The binder covered a stretch of β-strands and neighbouring loops on the target, an SPP1 family predicted phage head-tail adaptor from Oxalobacteraceae. On this surface, nonpolar side chains lay among serines and charged residues. The binder was a helical minibinder of 85 residues.

Target sequence: MTMNHRFTLLQPNTARDAAGQRERGFELVGERWGDVLFQTGAETMRANTEVVIKRCSIRANYDPAVNESWRARYLGVEYEIKSAVPDSKDRRKMFLVCESVK

Starting design: SESVELTQMGAEYLRNLAQYAREKSKSKEEAFDLIVRHMRKVPDVFGGEEGLRRVVEVLRRLLRRSRSLDEFIERVSRLAERALQ

Predicted complex (target, then binder):
Amino acid sequence: MTMNHRFTLLQPNTARDAAGQRERGFELVGERWGDVLFQTGAETMRANTEVVIKRCSIRANYDPAVNESWRARYLGVEYEIKSAVPDSKDRRKMFLVCESVK
Amino acid sequence: SESVELTQMGAEYLRNLAQYAREKSKSKEEAFDLIVRHMRKVPDVFGGEEGLRRVVEVLRRLLRRSRSLDEFIERVSRLAERALQ
Repeated sequence: MTMNHRFTLLQPNTARDAAGQRERGFELVGERWGDVLFQTGAETMRANTEVVIKRCSIRANYDPAVNESWRARYLGVEYEIKSAVPDSKDRRKMFLVCESVK
Repeated sequence: SESVELTQMGAEYLRNLAQYAREKSKSKEEAFDLIVRHMRKVPDVFGGEEGLRRVVEVLRRLLRRSRSLDEFIERVSRLAERALQ
């Protein structure tokens, strides 16, 4: 893949409510180009429900603001970013290890 | 030589973690701890809790056999690269 897939980054809300607490949820940061690799043949079922968790890695341009509190959205699915580390082969890039929320 | 089943995603992540740990650690023990802490965030990338345990056991054996930080990182990187062939 040659970084020709669009995905969206979301960060935790920075706004505060009347009590001064950070509002829940996430706000749109913007779209990025990347390479997305899905983990083949691996699915996770949660207790009490049949929930399929998708796992992928996204290789994207390095952005030091991106971290594990952020989320990604790709092809209509929202992902937690479980890890964000530089690409060992090209330090201008980074890998986001992601698991679907829903 | 040491071997363990790794998916492409797991191997890529481990390779990246190895170099990250080299940059952040002053000893092979620090690097091992850092790598394991990150792996524990995503056990299902490594085959769940049992798969994670197997990979960590291999990494621990590599740690014991390594004389230095650089040697440890080289061994972990080689393990990951083999899986990516």

Nothing here was measured: the structures were predicted, and each effect on binding was judged from how a computer model rated the interface.

The target's strands supplied Arg55, Lys82, Ser83, Val85, Pro86, Phe95, Val97 and Glu99, and its loops supplied Gln39, Glu68, Ser88, Lys89 and Arg91. The binder's first helix lay across this surface, presenting Met9, Tyr13, Arg15, Asn16, Gln19, Tyr20 and Glu23. Lys41 in its second helix, and Val42 and Asp44 in the following loop, added further contacts. Each mutant was made from the working design, the best sequence up to that point, and was compared with it.

The first mutant, Glu12→Asn, scored below the starting design. Glu12, in the binder's first helix, had only grazed the target's Leu37, Ser57 and Phe95. The shorter, neutral asparagine rested against Phe95, but the binder's Gln8 lost its contact with Leu37. That loss may have outweighed the gain, and the glutamate was retained.

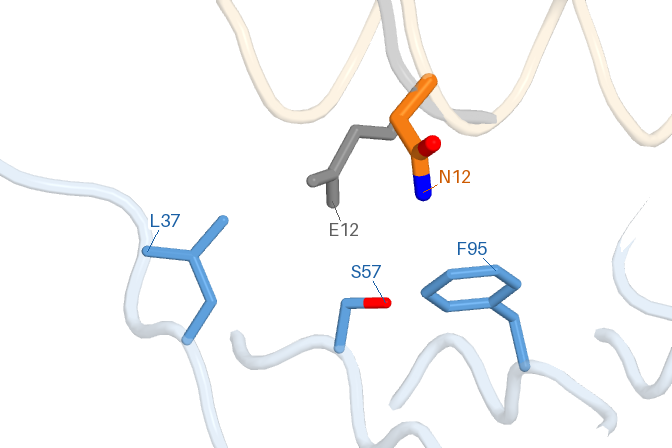
Glu12→Asn near the target's Leu37, Ser57 and Phe95, with the old side chain in gray, the new one in orange and target residues in blue. Each close-up shows one of several predicted models, with close polar atoms joined by dashes; a bond that most other predictions lack is treated as absent in the text.

For Asn16→Tyr/Asp44→Asn, the predicted effect was strongly negative. The binder's Asn16 had hydrogen-bonded to the target's Ser88, including its backbone, while lying against Phe95. Asp44 had formed a salt bridge with the target's Arg55 and a backbone hydrogen bond to Gln39. The mutant could not be placed reliably on the target, so its contacts were unknown. Tyrosine replaced a compact amide with a large ring and asparagine removed a charge, and either change could have been responsible.

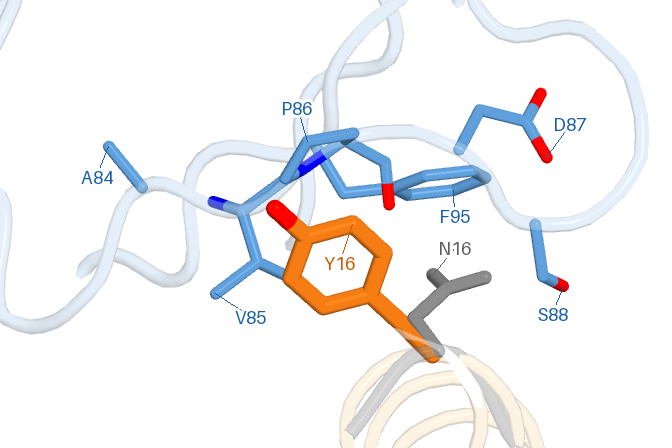
Asn16→Tyr, laid onto the earlier design's pose, with the target's Pro86, Asp87, Ser88 and Phe95.

Arg15→Tyr scored about level with the working design. Arg15, on the first helix, had lain against the target's Lys89, bringing like charges together. Tyrosine removed that pairing and leaned on Ser88 instead. Elsewhere, the binder's Glu12 gained a salt bridge with the target's Arg59 and Tyr13 reached Phe95, while Glu81 lost its salt bridge with Lys89. These changes may have cancelled, and the edit was not adopted.

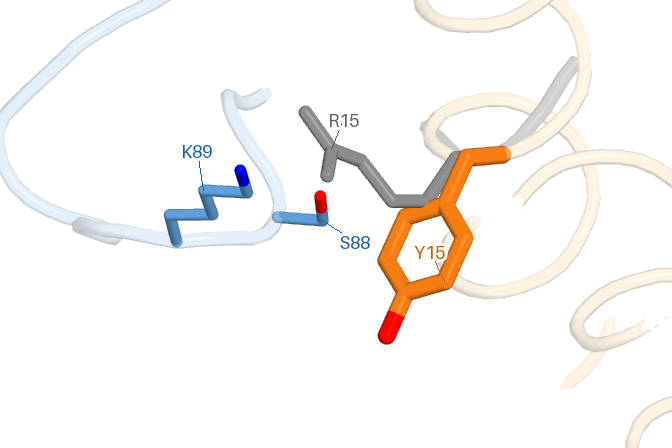
Arg15→Tyr beside the target's Ser88 and Lys89.

Lys41→Gln had a negative predicted effect. From the second helix, the binder's lysine had formed a salt bridge with the target's Glu68. Glutamine, which is shorter and uncharged, only brushed Lys82. Loss of the ion pair was the simplest explanation, and Lys41 stayed.

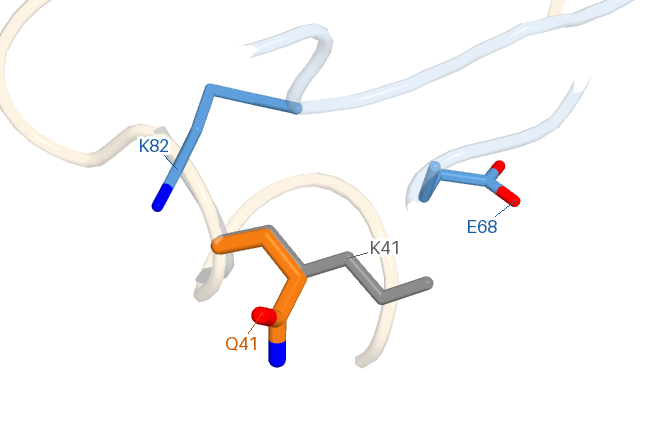
Lys41→Gln with the target's Glu68 and Lys82.

The mutant Met9→Tyr scored far below the working design. Near the start of the first helix, methionine had fitted against the target's Gln39, Arg55, Cys56 and Ser57. With tyrosine there, the prediction settled on no dependable binding position. A methionine can bend to follow a surface, whereas a rigid ring has fewer ways to fit, which may have mattered in this spot.

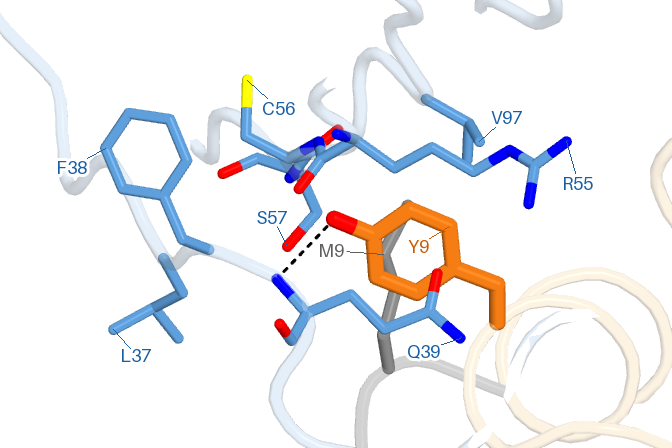
Met9→Tyr among the target's Gln39, Arg55, Cys56 and Ser57.

With Asp44→Trp, the predicted effect was positive, and this mutant became the working design. In the loop after the second helix, Asp44 had paired with the target's Arg55, but it had also sat close to the negatively charged Glu99. Tryptophan gave up the salt bridge and the backbone hydrogen bond to Gln39, and spread its ring over Gln39, Arg55, Cys56 and Val97. An indole can lie against both a valine and the long stem of an arginine, and it carries no charge for Glu99 to repel. Broad packing thus appeared to be worth more here than an ion pair with a like charge nearby.

The rest of the interface adjusted as well. The binder's His38 gained a hydrogen bond to the target's Ser83, Tyr13 reached Phe95, and Asn16 met Asp87. Meanwhile Gln8 left Leu37, and Met9 withdrew from Gln39 and Arg55.

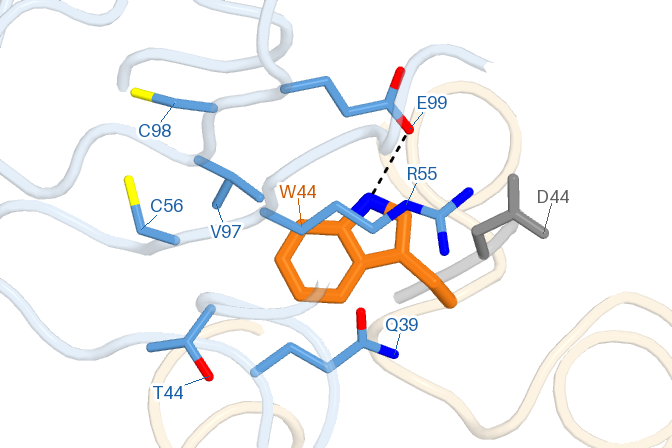
Asp44→Trp with the target's Gln39, Arg55, Cys56, Val97 and Glu99.

Arg15→Leu/Leu17→Ala, both in the first helix, scored well below the new working design. Arg15 had been hydrogen-bonded to the target's Ser88 and close to Lys89, whereas leucine only skimmed Ser88. Leu17 had touched Val85 lightly, and alanine made no lasting contact. The binder also lost the contacts of Tyr13 with Phe95, Tyr20 with Val85 and His38 with Ser83, although Asn16 met Phe95 and Lys41 paired with Glu68. Leu17 may have helped to hold the helix in place, but the two edits could not be separated here.

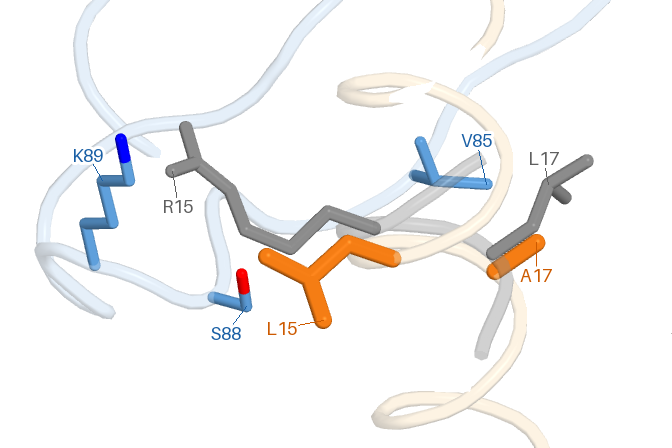
Arg15→Leu/Leu17→Ala near the target's Val85, Ser88 and Lys89.

Met9→Glu/Gly48→Ser scored above the working design, and both edits were carried forward. Met9 had by now been resting on the target's Leu37 and Ser57, and the glutamate made only slight contact with Gln39. Position 48, in the binder's loop, had no persistent contact as either glycine or serine. Elsewhere, Asn16 settled against Phe95 and Trp44 against Lys82, while Tyr13 left Phe95, Asn16 left Asp87 and Trp44 left Cys56. These contacts did not clearly explain the gain, and neither edit could be credited alone.

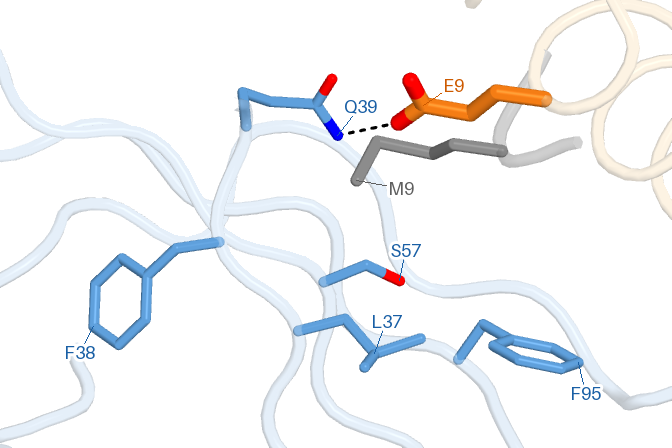
Met9→Glu with the target's Leu37, Gln39 and Ser57.

A large negative effect was predicted for Arg15→Tyr/Val42→Asn. Tyr15 lost the arginine's contact with the target's Lys89 and scarcely reached Ser88. In the binder's loop, Val42 had nestled against Lys82 and Val97. Asparagine kept the Val97 contact and hydrogen-bonded to Ser83, but it left Lys82, and nearby Trp44 lost both Lys82 and Glu99. Because Arg15→Tyr had been neutral in the starting design, suspicion fell on Val42→Asn, although that edit was never tested alone. A new hydrogen bond may have been poor compensation for looser packing in the loop.

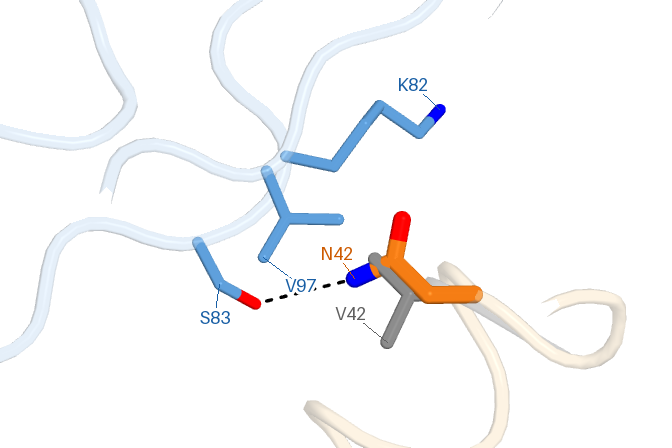
Val42→Asn with the target's Lys82, Ser83 and Val97.

The mutant Tyr13→Leu/Lys41→Met fell far below the working design. On the first helix, Tyr13 had hydrogen-bonded to the target's Ser83 and lain against both Ser83 and Val97. Lys41 had only a glancing contact with Lys82 by this stage. No trustworthy complex emerged for the mutant. Leucine has neither the hydroxyl nor the reach of tyrosine, which made position 13 the likelier cause, though a contribution from Met41 could not be excluded.

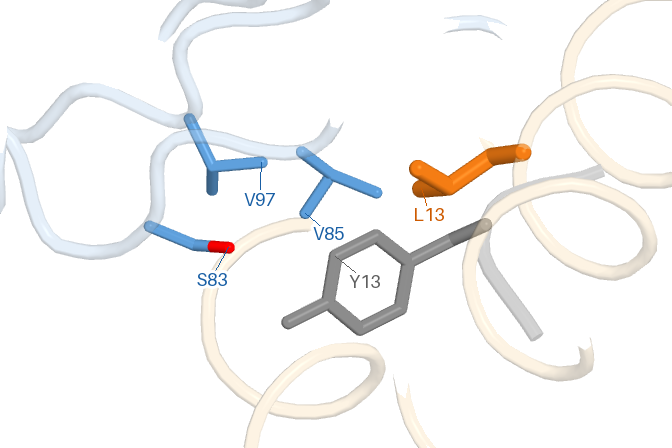
Tyr13→Leu near the target's Ser83, Val85 and Val97.

Tyr20→Leu made little predicted difference and was not adopted. Farther along the first helix, Tyr20 had covered the target's Val85 and Pro86. Leucine kept the contact with Pro86, and the binder's Tyr13 and Leu17 took up the contact with Val85, while Trp44 lost Lys82. This nonpolar patch seemed to accept an aliphatic side chain as readily as a ring, with neighbours filling in.

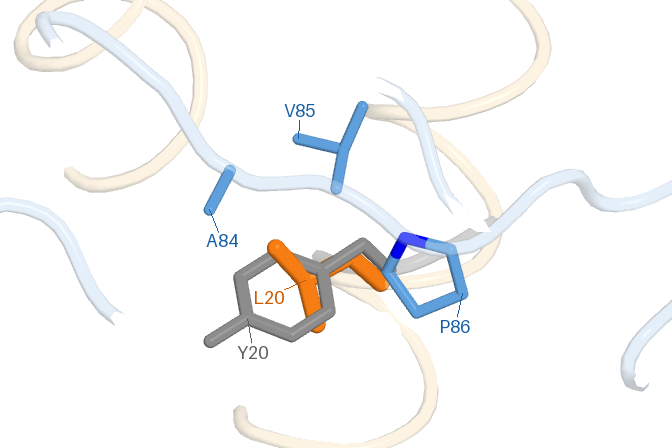
Tyr20→Leu beside the target's Val85 and Pro86.

The predicted effect of Asn16→Ala/Tyr20→His was negative. Alanine still touched the target's Phe95, but the hydrogen bonding of Asn16 to Ser88 was gone. Histidine preserved the tyrosine's contacts with Val85 and Pro86, and the binder's Trp44 lost Lys82. The missing hydrogen bonds offered the most direct explanation, although the more polar ring at position 20 might also have counted.

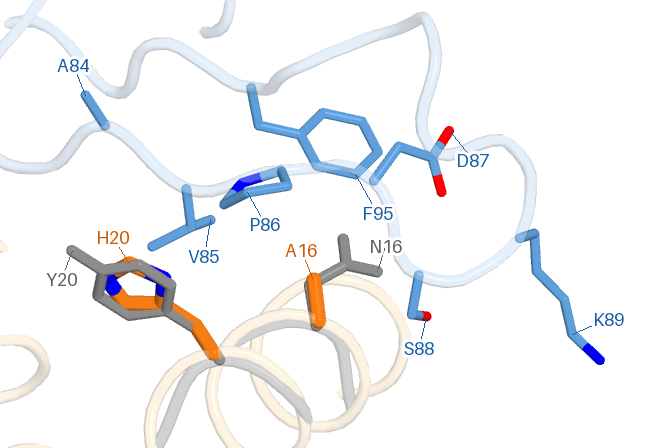
Asn16→Ala/Tyr20→His with the target's Val85, Pro86, Ser88 and Phe95.

Glu9→Tyr/Tyr13→Thr scored much lower than the working design. Tyr9 lay against the target's Gln39 and Ser57, making more contact than the glutamate had. Threonine, however, lost the hold that Tyr13 had on Ser83 and Val97, presumably because its hydroxyl sits too close to the helix to span the gap. Since tyrosine at position 9 had already scored poorly on its own, either edit could have contributed.

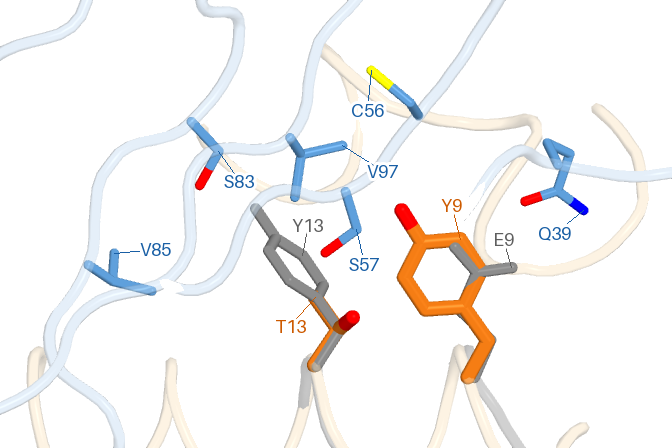
Glu9→Tyr/Tyr13→Thr with the target's Gln39, Ser57, Ser83 and Val97.

For Trp44→Leu/Val45→Gly, both in the binder's loop, the predicted effect was steeply negative. Trp44 had stretched across the target's Gln39, Arg55, Lys82, Val97 and Glu99, with Val45 just reaching Val97. The mutant's position on the target was too uncertain for its contacts to be read. Leucine offers much less surface than tryptophan, and glycine makes a loop more flexible, so both edits could have unsettled this region.

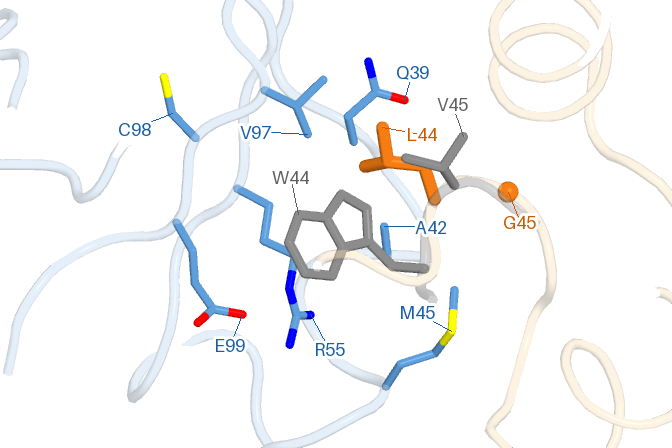
Trp44→Leu/Val45→Gly near the target's Gln39, Arg55, Val97 and Glu99.

Asn16→Tyr, now made alone, scored far below the working design and yielded no credible binding arrangement. The binder's asparagine had joined hydrogen bonding at the target's Ser88 to contact with Phe95. A tyrosine ring probably could not reproduce that close fit. This edit was therefore sufficient for a large predicted loss, at least in this background, without any help from Asp44→Asn.

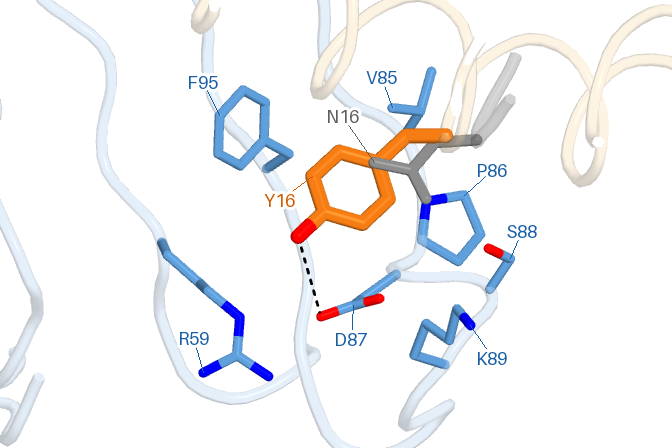
Asn16→Tyr with the target's Asp87, Ser88 and Phe95.

The predicted effect of Asn16→Gly/Tyr20→Ile was also strongly negative, and the mutant had no well-defined place on the target. Glycine removed the side chain that had engaged the target's Ser88 and Phe95, and isoleucine replaced the ring over Val85 and Pro86. Glycine also tends to destabilize helices, which might explain why this mutant fared worse than the one carrying Ala16. The share due to the β-branched isoleucine remained unknown.

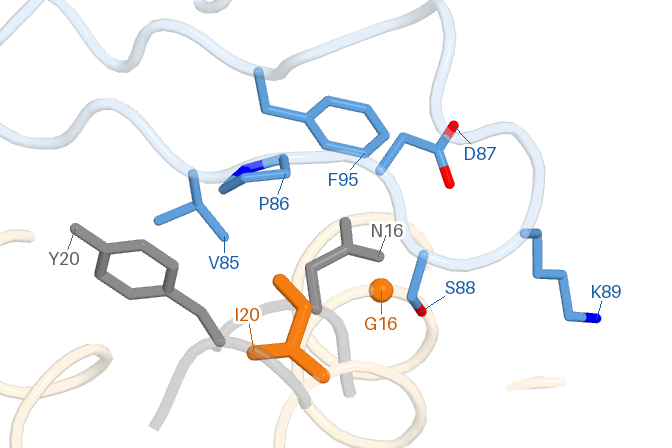
Asn16→Gly/Tyr20→Ile with the target's Val85, Pro86, Ser88 and Phe95.

Asn16→Gln left the design scoring far below the working design, again without a reliable model of the complex. Glutamine carries the same amide as asparagine on a chain one methylene longer. Having a suitable chemical group was apparently not enough, and hydrogen bonding to the target's Ser88 seemed to depend on holding that group at just the asparagine's distance from the helix.

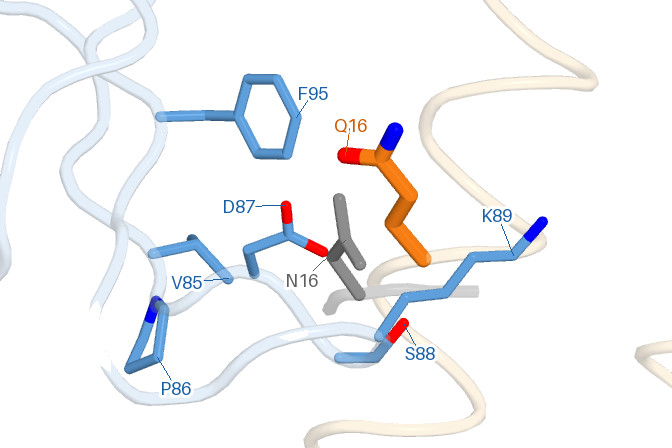
Asn16→Gln with the target's Asp87, Ser88 and Phe95.

Arg15→Met was predicted to be essentially neutral. Methionine gave up the arginine's contact with the target's Lys89 and made only faint contact with Ser88. Relief from charge repulsion may have balanced the lost packing, or both may have been small. The arginine was kept.

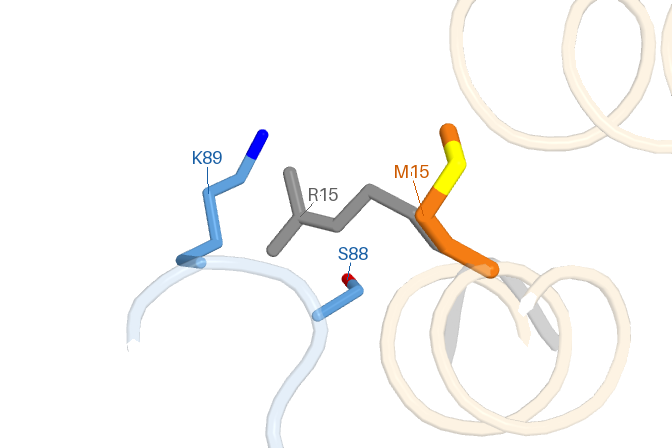
Arg15→Met beside the target's Ser88 and Lys89.

Arg15→Leu scored about the same as the working design and was not adopted. Like methionine, leucine left the target's Lys89 and merely brushed Ser88. This tolerance suggested that Leu17→Ala had caused the earlier drop in Arg15→Leu/Leu17→Ala, although the two mutants had been made in different backgrounds.

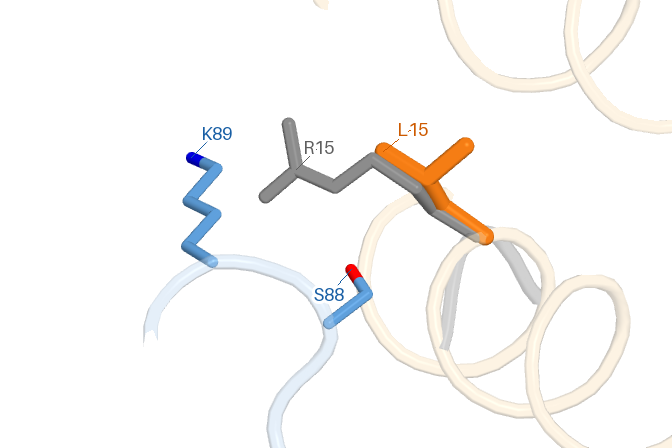
Arg15→Leu beside the target's Ser88 and Lys89.

The best design overall was therefore Met9→Glu/Asp44→Trp/Gly48→Ser. It scored far above the starting design, and its interface was predicted with confidence.

Final design: SESVELTQEGAEYLRNLAQYAREKSKSKEEAFDLIVRHMRKVPWVFGSEEGLRRVVEVLRRLLRRSRSLDEFIERVSRLAERALQ

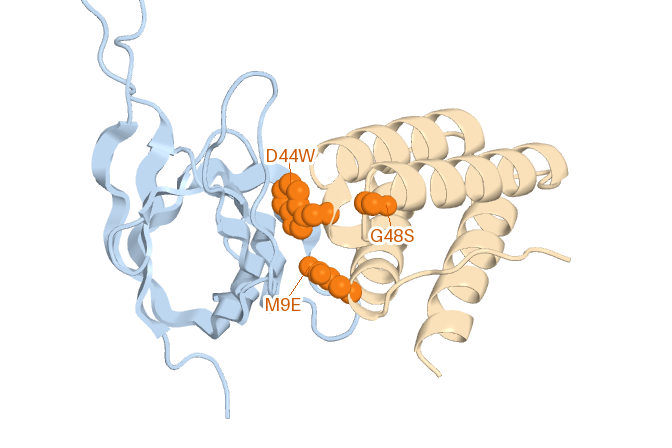
The final complex, with the target in pale blue, the binder in pale orange and the side chains that differ from the start as orange spheres.

The predictions favored a binder anchored at positions 13, 16 and 44. Position 44 did best with tryptophan, a broad, uncharged ring lying over the target's Gln39, Arg55, Lys82, Val97 and Glu99. Position 16 called for asparagine, which hydrogen-bonded to Ser88 and touched Phe95, and every mutant with a larger or smaller residue there scored lower. Position 13 appeared to need tyrosine, to reach Ser83 with its hydroxyl and Val97 with its ring, although it was changed only alongside other edits.

Around these anchors, the predictions favored a nonpolar Val42 against the target's Lys82 and Val97, and either tyrosine or leucine at position 20 over Pro86. The binder's His38 hydrogen-bonded to Ser83 and its Glu23 paired with Arg91, but neither was varied. Position 15 accepted arginine, tyrosine, methionine or leucine, and Glu9 and Ser48 were supported only as a pair. The changes to avoid were tyrosine at position 9, any replacement of Asn16 and, in the starting background, Glu12→Asn and Lys41→Gln. On the less direct evidence of combined edits, the predictions also argued against making Val42 polar or shrinking Tyr13, Leu17 or the Trp44–Val45 pair.